Designing an antibody Fv against an IstB-like ATP-binding protein

A histidine on a helix, flanked by charged residues on one side and hydrophobic ones on the other, marks the site considered here. The target is a bacterial IstB-like ATP-binding protein domain-containing protein, and the sequence shown may be just one domain of it.

Target sequence: MGMASRKHFEQAATSIAALGRSELKRRIKNFRGRFRLDFTEDYLNDLSVDRLRHILLAALINAKAHG

Starting antibody Fv: VH: DVQLQESGPGLVKPSQSLSLTCSVTGYSISSGGFWNWIRQFPGNKLEWMGYILFAGFAYYNPSLKNRVSITRDTSKNQFFLKLNSVTAEDTARYYCTRHQRKEHYWGQGTLVTVSA VL: DIVMTQSQKFMSTSVGDRVSITCKASQNVKKFIAWYQQKPGQSPKLLIYSASNRYTGVPDRFTGSGSGTDFTLTINNMKSEDLADYFCQQNLIEPLTFGAGTKLELK

This is the structural model for those sequences.
């Protein structure tokens, strides 16, 4: 299922907004799509929560485009 | 080694669009990172213009909304800046930068002069 | 927008001095501050990230301190190669914003 609807995007963004820092980092590090994301633990530790949310949202939307 | 190099016209007339290319070697722009455009005005003031993420989402400085767009071509490993309706106040040195893995790479910067 | 204020535009100093450059944020930015050094004709170079961590290759004489709204870059035993412009930048939230810079000059 690709990026099909505004409702799906909004639900994903709302879900991500509720995640704490530890869970955001865990999901980014464990992400599996067409390629692995090149983010290290040390780098993620120096990013604000907003940056972590931007990364995870981008990864999830990209993954749905490729199943 | 990651390298970033800006290119584009150095002179742009008022009311036209400024278009710049950042060519990236040594790292795929779709693998990660925040790919930024930052400009430096005469007098040295720095302004963040926006970034594009590895997946193609862009975020912009609200002070530039409606005038700025940042896009990419992953097949060429390049990302782009477009700034519409320029005035002399847009005269600056424009840098592309990459922020990833605590590594901050800056291009050499390219001077763009907006003049009649 | 979070405004970053460097109240001193110029600072006169001598080789060997201890120099402190200050930066104040208009709201709490926690430790999400970077410091950059820029020499004439060059791109800015990262010195300090996350308020107090030295970037790779940065000499020990550069130290960053502070959290919240008040931040300081300190140069111990100032050397002639340290004459440059210094900028703080917050990266807590977009838009990412810079201070106006502080230029170190010889007395």
């Amino acid at each position: 299922m690709g990026m099909a609807s505004r409702k799906h995007f909004e639900q994903a963004a709302t879900s991500i907004a509720a995640l704490g820092r530890s869970e955001l980092k865990r999901r980014i590090k464990n992400f599996r799509g067409r390629f692995r994301l090149d983010f290290t633990e040390d780098y993620l530790n120096d990013l604000s929560v907003d940056r972590l949310r931007h990364i995870l949202l981008a990864a999830l939307i990209n993954a749905k485009a490729h199943g | 080694d990651v390298q970033l190099q800006e290119s584009g016209p150095g002179l742009v007339k008022p009311s036209q669009s400024l278009s710049l290319t950042c060519s990236v070697t040594g790292y795929s722009i779709s693998s990660g990172g925040f790919w930024n455009w930052i400009r430096q005005f005469p007098g040295n003031k720095l302004e963040w213009m926006g970034y594009i993420l590895f997946a193609g989402f862009a975020y912009y400085n609200p002070s530039l909304k409606n005038r700025v767009s940042i896009t990419r071509d992953t097949s060429k490993n390049q990302f782009f800046l477009k700034l519409n309706s320029v005035t002399a106040e847009d005269t600056a040195r424009y840098y592309c930068t990459r922020h990833q893995r605590k590594e901050h790479y800056w291009g050499q910067g390219t001077l763009v002069t907006v003049s009649a | 927008d979070i405004v970053m204020t460097q109240s001193q535009k110029f600072m006169s100093t001598s080789v060997g001095d201890r120099v402190s450059i200050t930066c104040k944020a208009s709201q709490n930015v926690k430790k999400f501050i970077a410091w950059y050094q820029q020499k004439p004709g060059q791109s800015p170079k990262l010195l300090i990230y996350s308020a107090s961590n030295r970037y790779t290759g940065v000499p020990d004489r550069f130290t960053g301190s502070g959290s919240g709204t008040d931040f300081t870059l300190t140069i111990n035993n100032m050397k002639s190669e340290d004459l440059a412009d210094y900028f703080c930048q917050q990266n807590l939230i977009e838009p990412l914003t810079f201070g106006a810079g502080t230029k170190l000059e010889l007395k």

All structures and outcomes here come from computation, and none from experiment. Binder residues carry H: for the heavy chain or L: for the light chain, and target residues have no prefix. Numbering is sequential along each chain and follows no antibody scheme. Each design is made from, and compared with, the best one so far, called the working design.

In the starting model, CDR-H2 lies against the target helix bearing H54, I55 and A58. CDR-H1 and CDR-H3 reach the region around D38 and Y43, while the light chain meets residues from D46 to H54.

How would you describe the impact of H:F34Y and H:F54Y on binding? Strongly negative, the prediction says. In the starting design, H:F34 in CDR-H1 rests against Y43, R51 and I55, and H:F54 in CDR-H2 sits among the hydrophobic L37, F39, I55, A58 and A59. Each mutation adds a hydroxyl, which is costly to bury without a hydrogen-bond partner. That may matter especially in the oily surroundings of H:F54, but the variant cannot be placed reliably on the target, and neither mutation can be singled out.

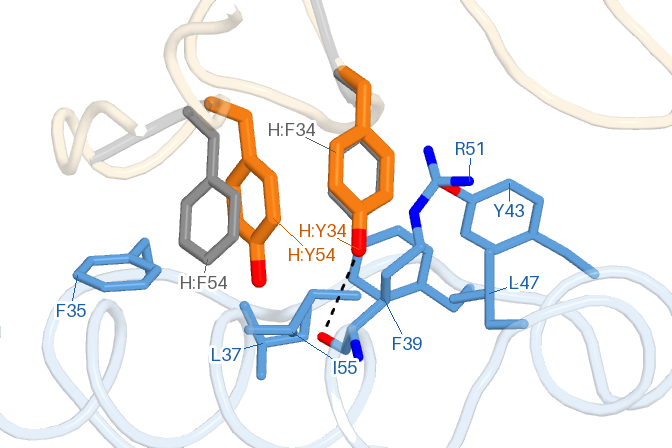
H:F54Y and H:F34Y near target F39, Y43, R51 and I55, with old side chains in gray, new ones in orange and target residues in blue. Only one of the repeated predictions is pictured each time, with dashes for its possible hydrogen bonds; the text counts only contacts that most of the models share.

Do H:A55N and L:F32Y strengthen how the binder holds onto the target? No, predicted binding gets weaker. H:A55 in CDR-H2 fits against A58 and N62, and L:F32 in CDR-L1 covers L47 and S48. Both replacements are larger and more polar, which could disturb these close fits, although the model offers no dependable arrangement in which to check this.

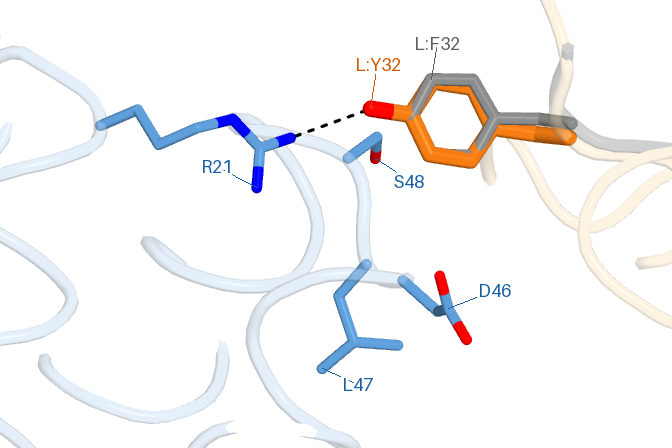
L:F32Y with target R21, D46, L47 and S48.

Is the variant with H:R101Y and H:K102I a weaker or stronger partner for the target? Weaker, as modelled. These CDR-H3 residues face an acidic stretch, where H:R101 forms a salt bridge with D38, and H:K102 forms one with D46 while lying along D42 and Y43. The variant's position on the target is uncertain, but removing both positive charges beside these aspartates is a plausible cause.

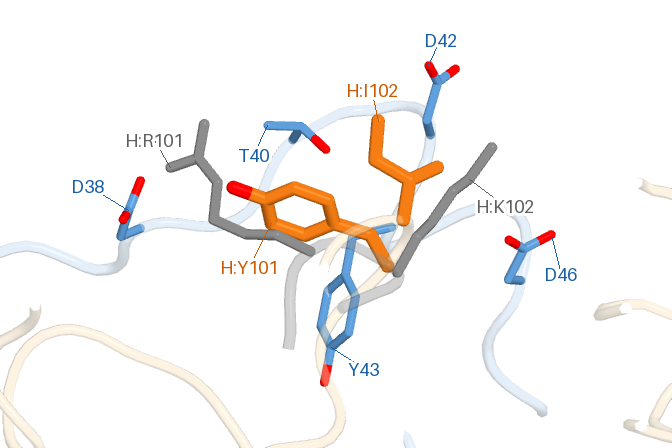
H:R101Y and H:K102I with target D38, D42, Y43 and D46.

What impact do H:Q100G and L:E94T have on binding? A positive one, according to the prediction. L:E94 in CDR-L3 has a salt bridge with R51 and a hydrogen bond to H54, but it also holds a negative charge close to D50. Neutral threonine gives up those interactions and hydrogen-bonds to D50 through its backbone. In CDR-H3, H:Q100 contacts F39 and bonds to the backbone of D38, whereas glycine only grazes Y43.

Elsewhere, H:Y51 gains a hydrogen bond to R51 and H:L53 reaches I55, while some CDR-H1 contacts with D38 and the contact of H:K102 with D42 disappear. Relief of charge repulsion may explain the gain, as may a more flexible CDR-H3. Both mutations are carried forward in the new working design.

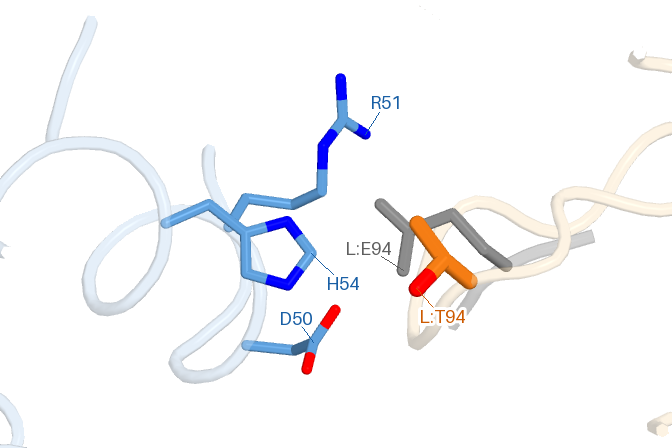
L:E94T with target D50, R51 and H54.

Do H:L53E and H:R101A tighten the binder's hold on the target? No, computed binding gets far weaker. H:L53 in CDR-H2 nestles against H54, I55 and A58, a largely nonpolar surface that would be expected to suit a carboxylate poorly. H:R101, which in the working design now runs along D42 and Y43 and pairs with D46, loses both its reach and its charge as alanine. Either change could be responsible, and no trustworthy complex emerges to distinguish them.

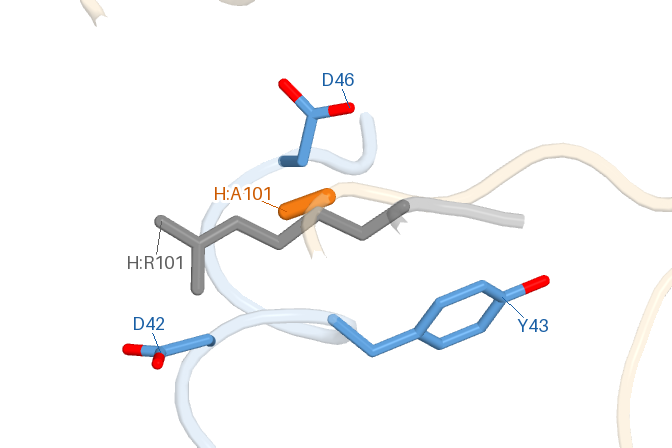
H:R101A with target D42, Y43 and D46.

Is the design with H:F34Y and L:L92Y a weaker or stronger partner? Weaker, it appears from the model. H:Y34 keeps the contacts that phenylalanine now makes with L47, R51 and I55, and adds a hydrogen bond to the backbone of R51. L:Y92 in CDR-L3 retains its backbone hydrogen bond to S48 and also leans on that residue, while L:F32 and L:S50 pick up contacts with D46. These added contacts do not explain the decline, and they show that an extra hydrogen bond is no guarantee of improvement.

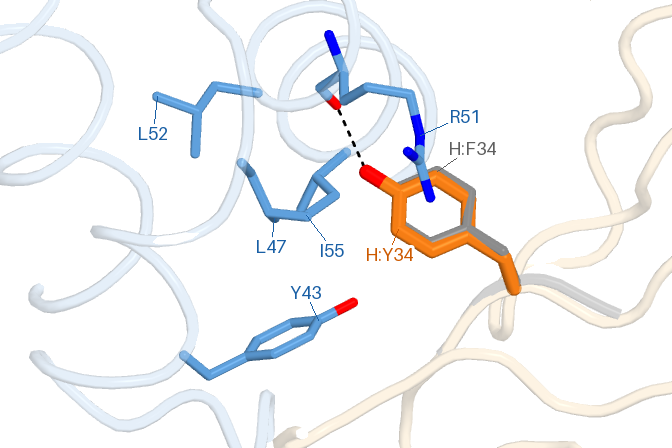
H:F34Y with target Y43, L47, R51 and I55.

How would you describe the impact of H:F57Y together with L:L92Y? Negligible, most likely, for predicted binding. In CDR-H2, the ring of H:F57 touches I61, and as tyrosine it meets F9 instead. L:Y92 again preserves the backbone bond to S48, which needs no particular side chain. Since L:L92Y is tolerated here, suspicion for the previous decline leans toward H:F34Y, though neither is tested alone. The working design stays as it is.

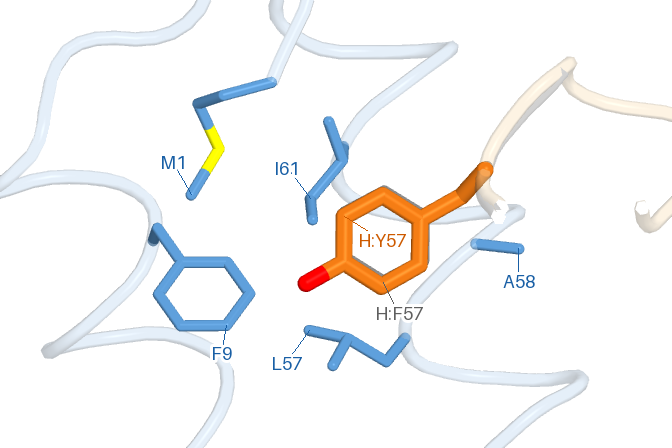
H:F57Y with target F9, L57, A58 and I61.

Do H:Y51H and H:A55K strengthen the binder's grip? No, binding is predicted to weaken. H:Y51 in CDR-H2 lies against both R51 and H54 and hydrogen-bonds to each, whereas the shorter histidine keeps only the bond to H54. Lysine in place of H:A55 still meets N62 but no longer A58. Both mutations thin the contact with the same helix, which probably accounts for the result.

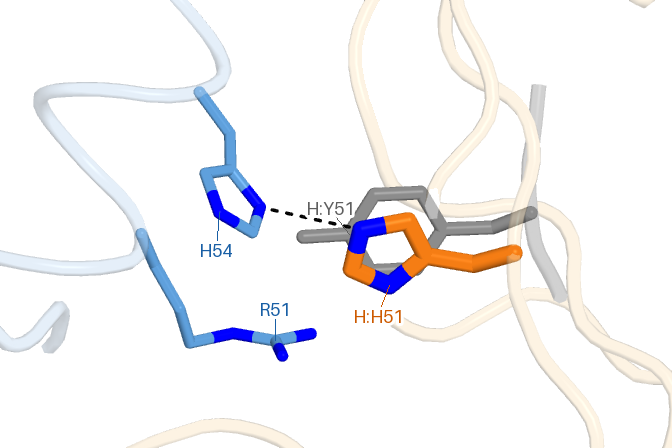
H:Y51H with target R51 and H54.

Do H:L53K and L:T94K make a weaker or stronger partner for the target? Much weaker, by the prediction, with no reliable placement of the binder. H:L53K brings a charge to the patch of H54, I55 and A58, and L:T94K puts a long cation where threonine's backbone bonds to D50, close to the positive R51. Designs with either charge in place of H:L53 fare very badly, suggesting a need for a nonpolar side chain, although each carries a second mutation.

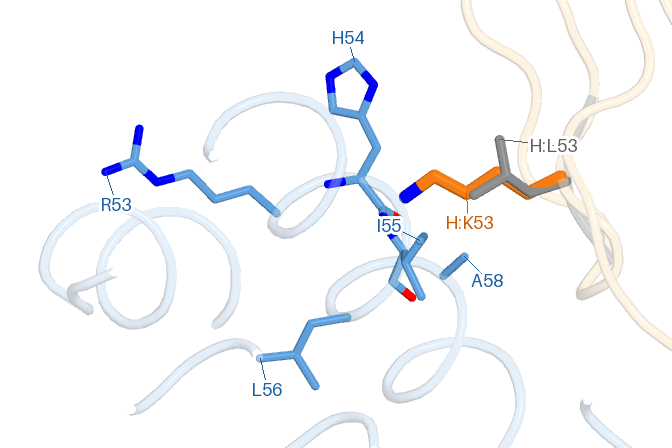
H:L53K laid onto the working design's pose, with target H54, I55 and A58.

What is the impact of H:F34L and H:Y59V on binding? Negligible, as computed. Leucine keeps the contact of H:F34 with R51 but loses L47 and I55, and valine in CDR-H2 touches H54 as H:Y59 does. H:F57 gains a contact with H54, while H:Y51 loses its hydrogen bond to R51. Smaller hydrophobic residues seem tolerable at these two positions together, but they bring no advantage and are not kept.

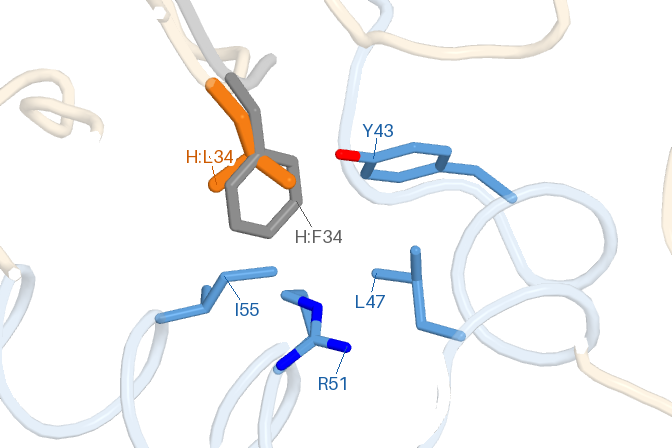
H:F34L with target Y43, L47, R51 and I55.

Do H:F34I and H:Y51K strengthen how the binder holds onto the target? No, modelled binding becomes much weaker, and the complex is too uncertain to read. Isoleucine puts a branch close to the backbone where H:F34 meets L47, R51 and I55. Lysine removes the ring and hydroxyl that H:Y51 presents to R51 and H54, and sets a positive charge beside the arginine. The earlier tolerance of H:F34L makes the lysine the likelier cause, but isoleucine's different shape could also matter.

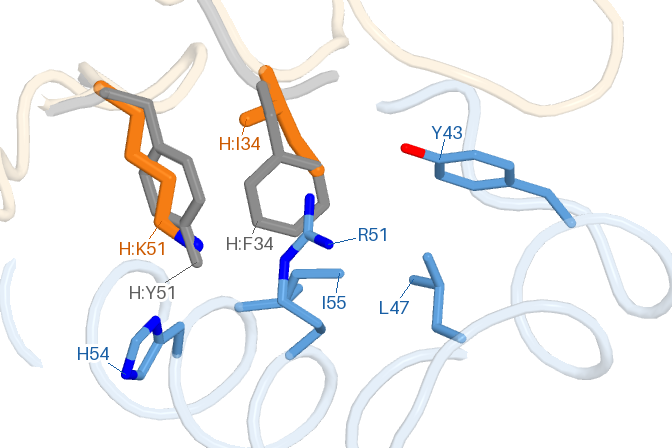
H:F34I and H:Y51K laid onto the working design's pose, with target L47, R51, H54 and I55.

Is the variant with H:G32P and H:R101K a weaker or stronger partner? Apparently neither, in the prediction. H:G32 in CDR-H1 hardly reaches D38 and F39, and proline settles against both. Lysine preserves the salt bridge of H:R101 with D46 but loses arginine's broader contact along D42, Y43 and D46. The gain and loss may cancel, or the retained charge may be what counts. Neither mutation is carried forward.

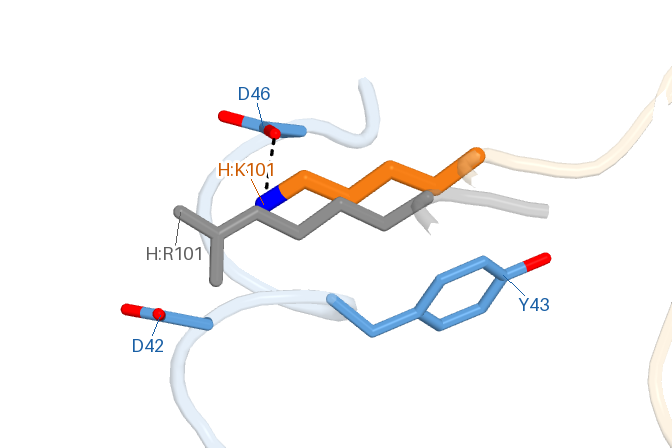
H:R101K with target D42, Y43 and D46.

How would you describe the impact of L:I93Y and L:L96G on binding? Negative, the model suggests. In CDR-L3, L:I93 rests on D50, which tyrosine only brushes, and L:L96 has a faint contact with R51 that glycine does not sustain. The backbone hydrogen bonds from L:L92 to S48 and from L:T94 to D50 also vanish, as does the bond from H:Y51 to R51, although L:S50 gains one to D46. These wider losses suggest that one or both original side chains help hold the loop in shape.

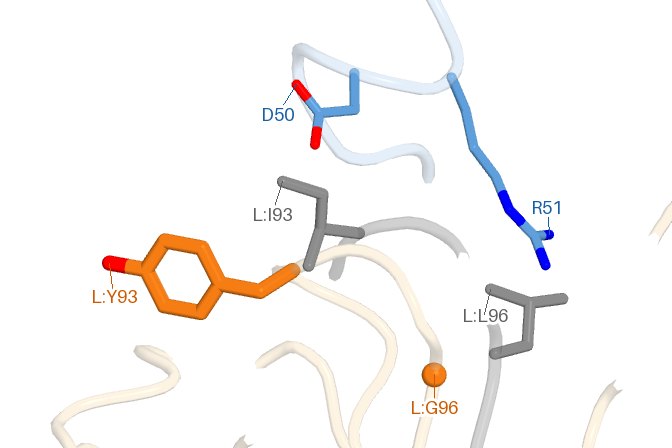
L:I93Y and L:L96G with target D50 and R51.

Do H:Y51S and L:N91W give the binder a firmer hold? No, binding is expected to be far weaker. Serine is probably too short to span R51 and H54 as H:Y51 does. L:N91 in CDR-L3 only skims S48 and R51, and a bulky tryptophan there might crowd the interface or the loop itself. Both explanations remain tentative because the model finds no convincing way to dock this variant.

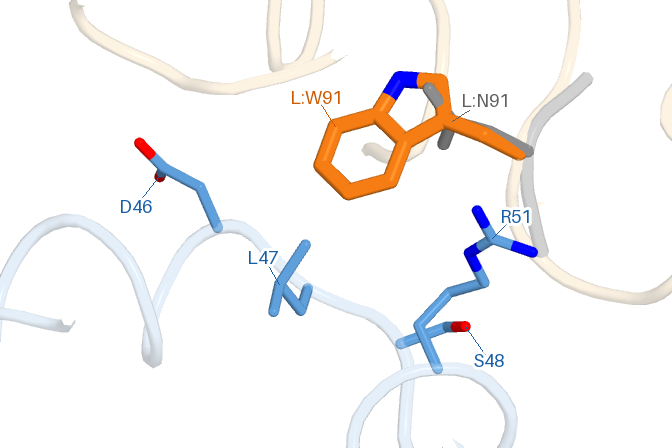
L:N91W with target D46, L47, S48 and R51.

Is the design with H:F34W and H:F57L a weaker or stronger partner for the target? Much stronger, the prediction indicates. Tryptophan keeps the contacts of H:F34 with L47, R51 and I55, extends to F39 and hydrogen-bonds to Y43. Its indole offers a wider nonpolar face along with an NH donor, which seems to suit this pocket. Where H:F57 meets only I61, leucine fits among the target's F9, L57, A58 and I61, perhaps because a branched chain follows the helix surface better than a flat ring.

Nearby, H:F54 gains contact with N62 and H:A55 with I61, and the backbone of H:G100 bonds to Y43. The credit belongs to the pair, since neither mutation is tested alone, and both enter the working design.

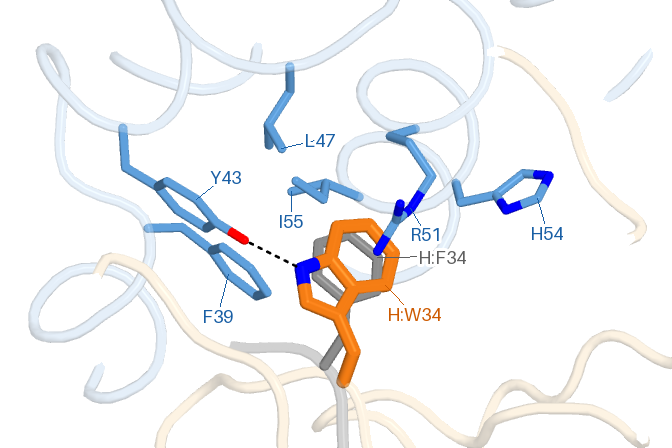
H:F34W with target F39, Y43, L47, R51 and I55.

What impact do H:Y51F and H:L57P have on binding? A strongly negative one, as computed, leaving no dependable picture of the complex. Phenylalanine keeps the ring of H:Y51 but lacks the hydroxyl for hydrogen bonding to R51 and H54. Proline takes away leucine's reach toward target F9, L57, A58 and I61, and may distort the CDR-H2 backbone. Either could be the cause, and neither is kept.

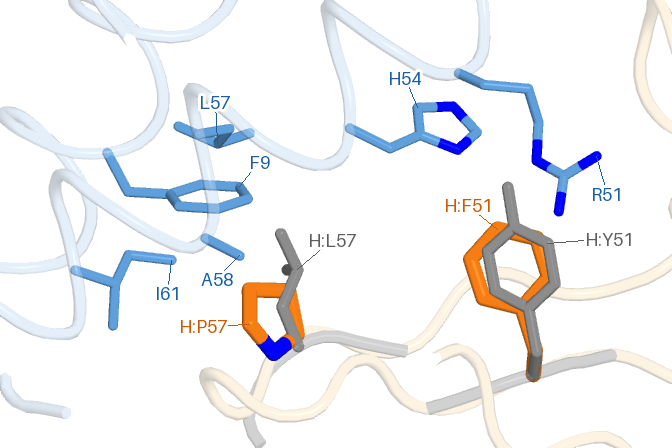
H:L57P and H:Y51F laid onto the working design's pose, with target F9, R51, H54, L57 and I61.

The best design overall carries H:F34W, H:F57L, H:Q100G and L:E94T. Its interface is modelled with confidence, and it is predicted to bind far better than the starting Fv.

Final design: VH: DVQLQESGPGLVKPSQSLSLTCSVTGYSISSGGWWNWIRQFPGNKLEWMGYILFAGLAYYNPSLKNRVSITRDTSKNQFFLKLNSVTAEDTARYYCTRHGRKEHYWGQGTLVTVSA VL: DIVMTQSQKFMSTSVGDRVSITCKASQNVKKFIAWYQQKPGQSPKLLIYSASNRYTGVPDRFTGSGSGTDFTLTINNMKSEDLADYFCQQNLITPLTFGAGTKLELK

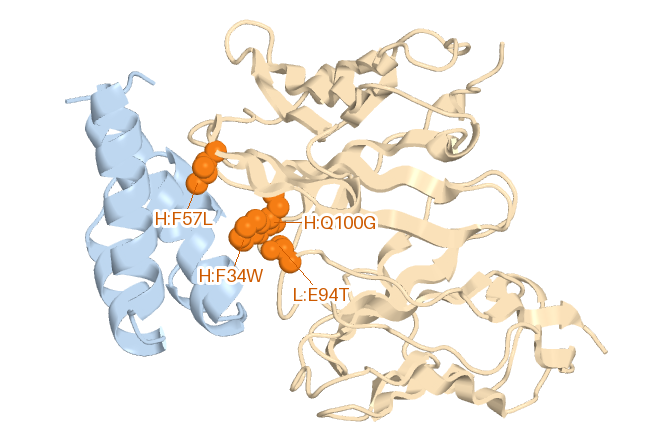
The whole final complex, with the target in pale blue, the binder in pale orange and the side chains that differ from the start as orange spheres.

The predictions favor a binder that covers the target's hydrophobic face with well-fitted nonpolar side chains. That means tryptophan at H:34 among F39, Y43, L47 and I55, together with leucine at H:57 against F9 and I61. Leucine at H:53, phenylalanine at H:54 and a small alanine at H:55 complete the cover around A58. Tyrosine is favored at H:51, where it engages R51 and H54, and every design that replaces it fares worse.

Around this core, the predictions favor a positive residue at H:101 near the acidic stretch from D38 to D46, glycine at H:100 paired with a neutral threonine at L:94, and a CDR-L3 whose backbone can bond to S48 and D50. Because all mutations come in pairs, the cautions are inferences: avoid charge at H:53 or L:94, tyrosine at H:34 or H:54, larger polar residues at H:55, proline at H:57, and drastic size changes at L:91, L:93 or L:96.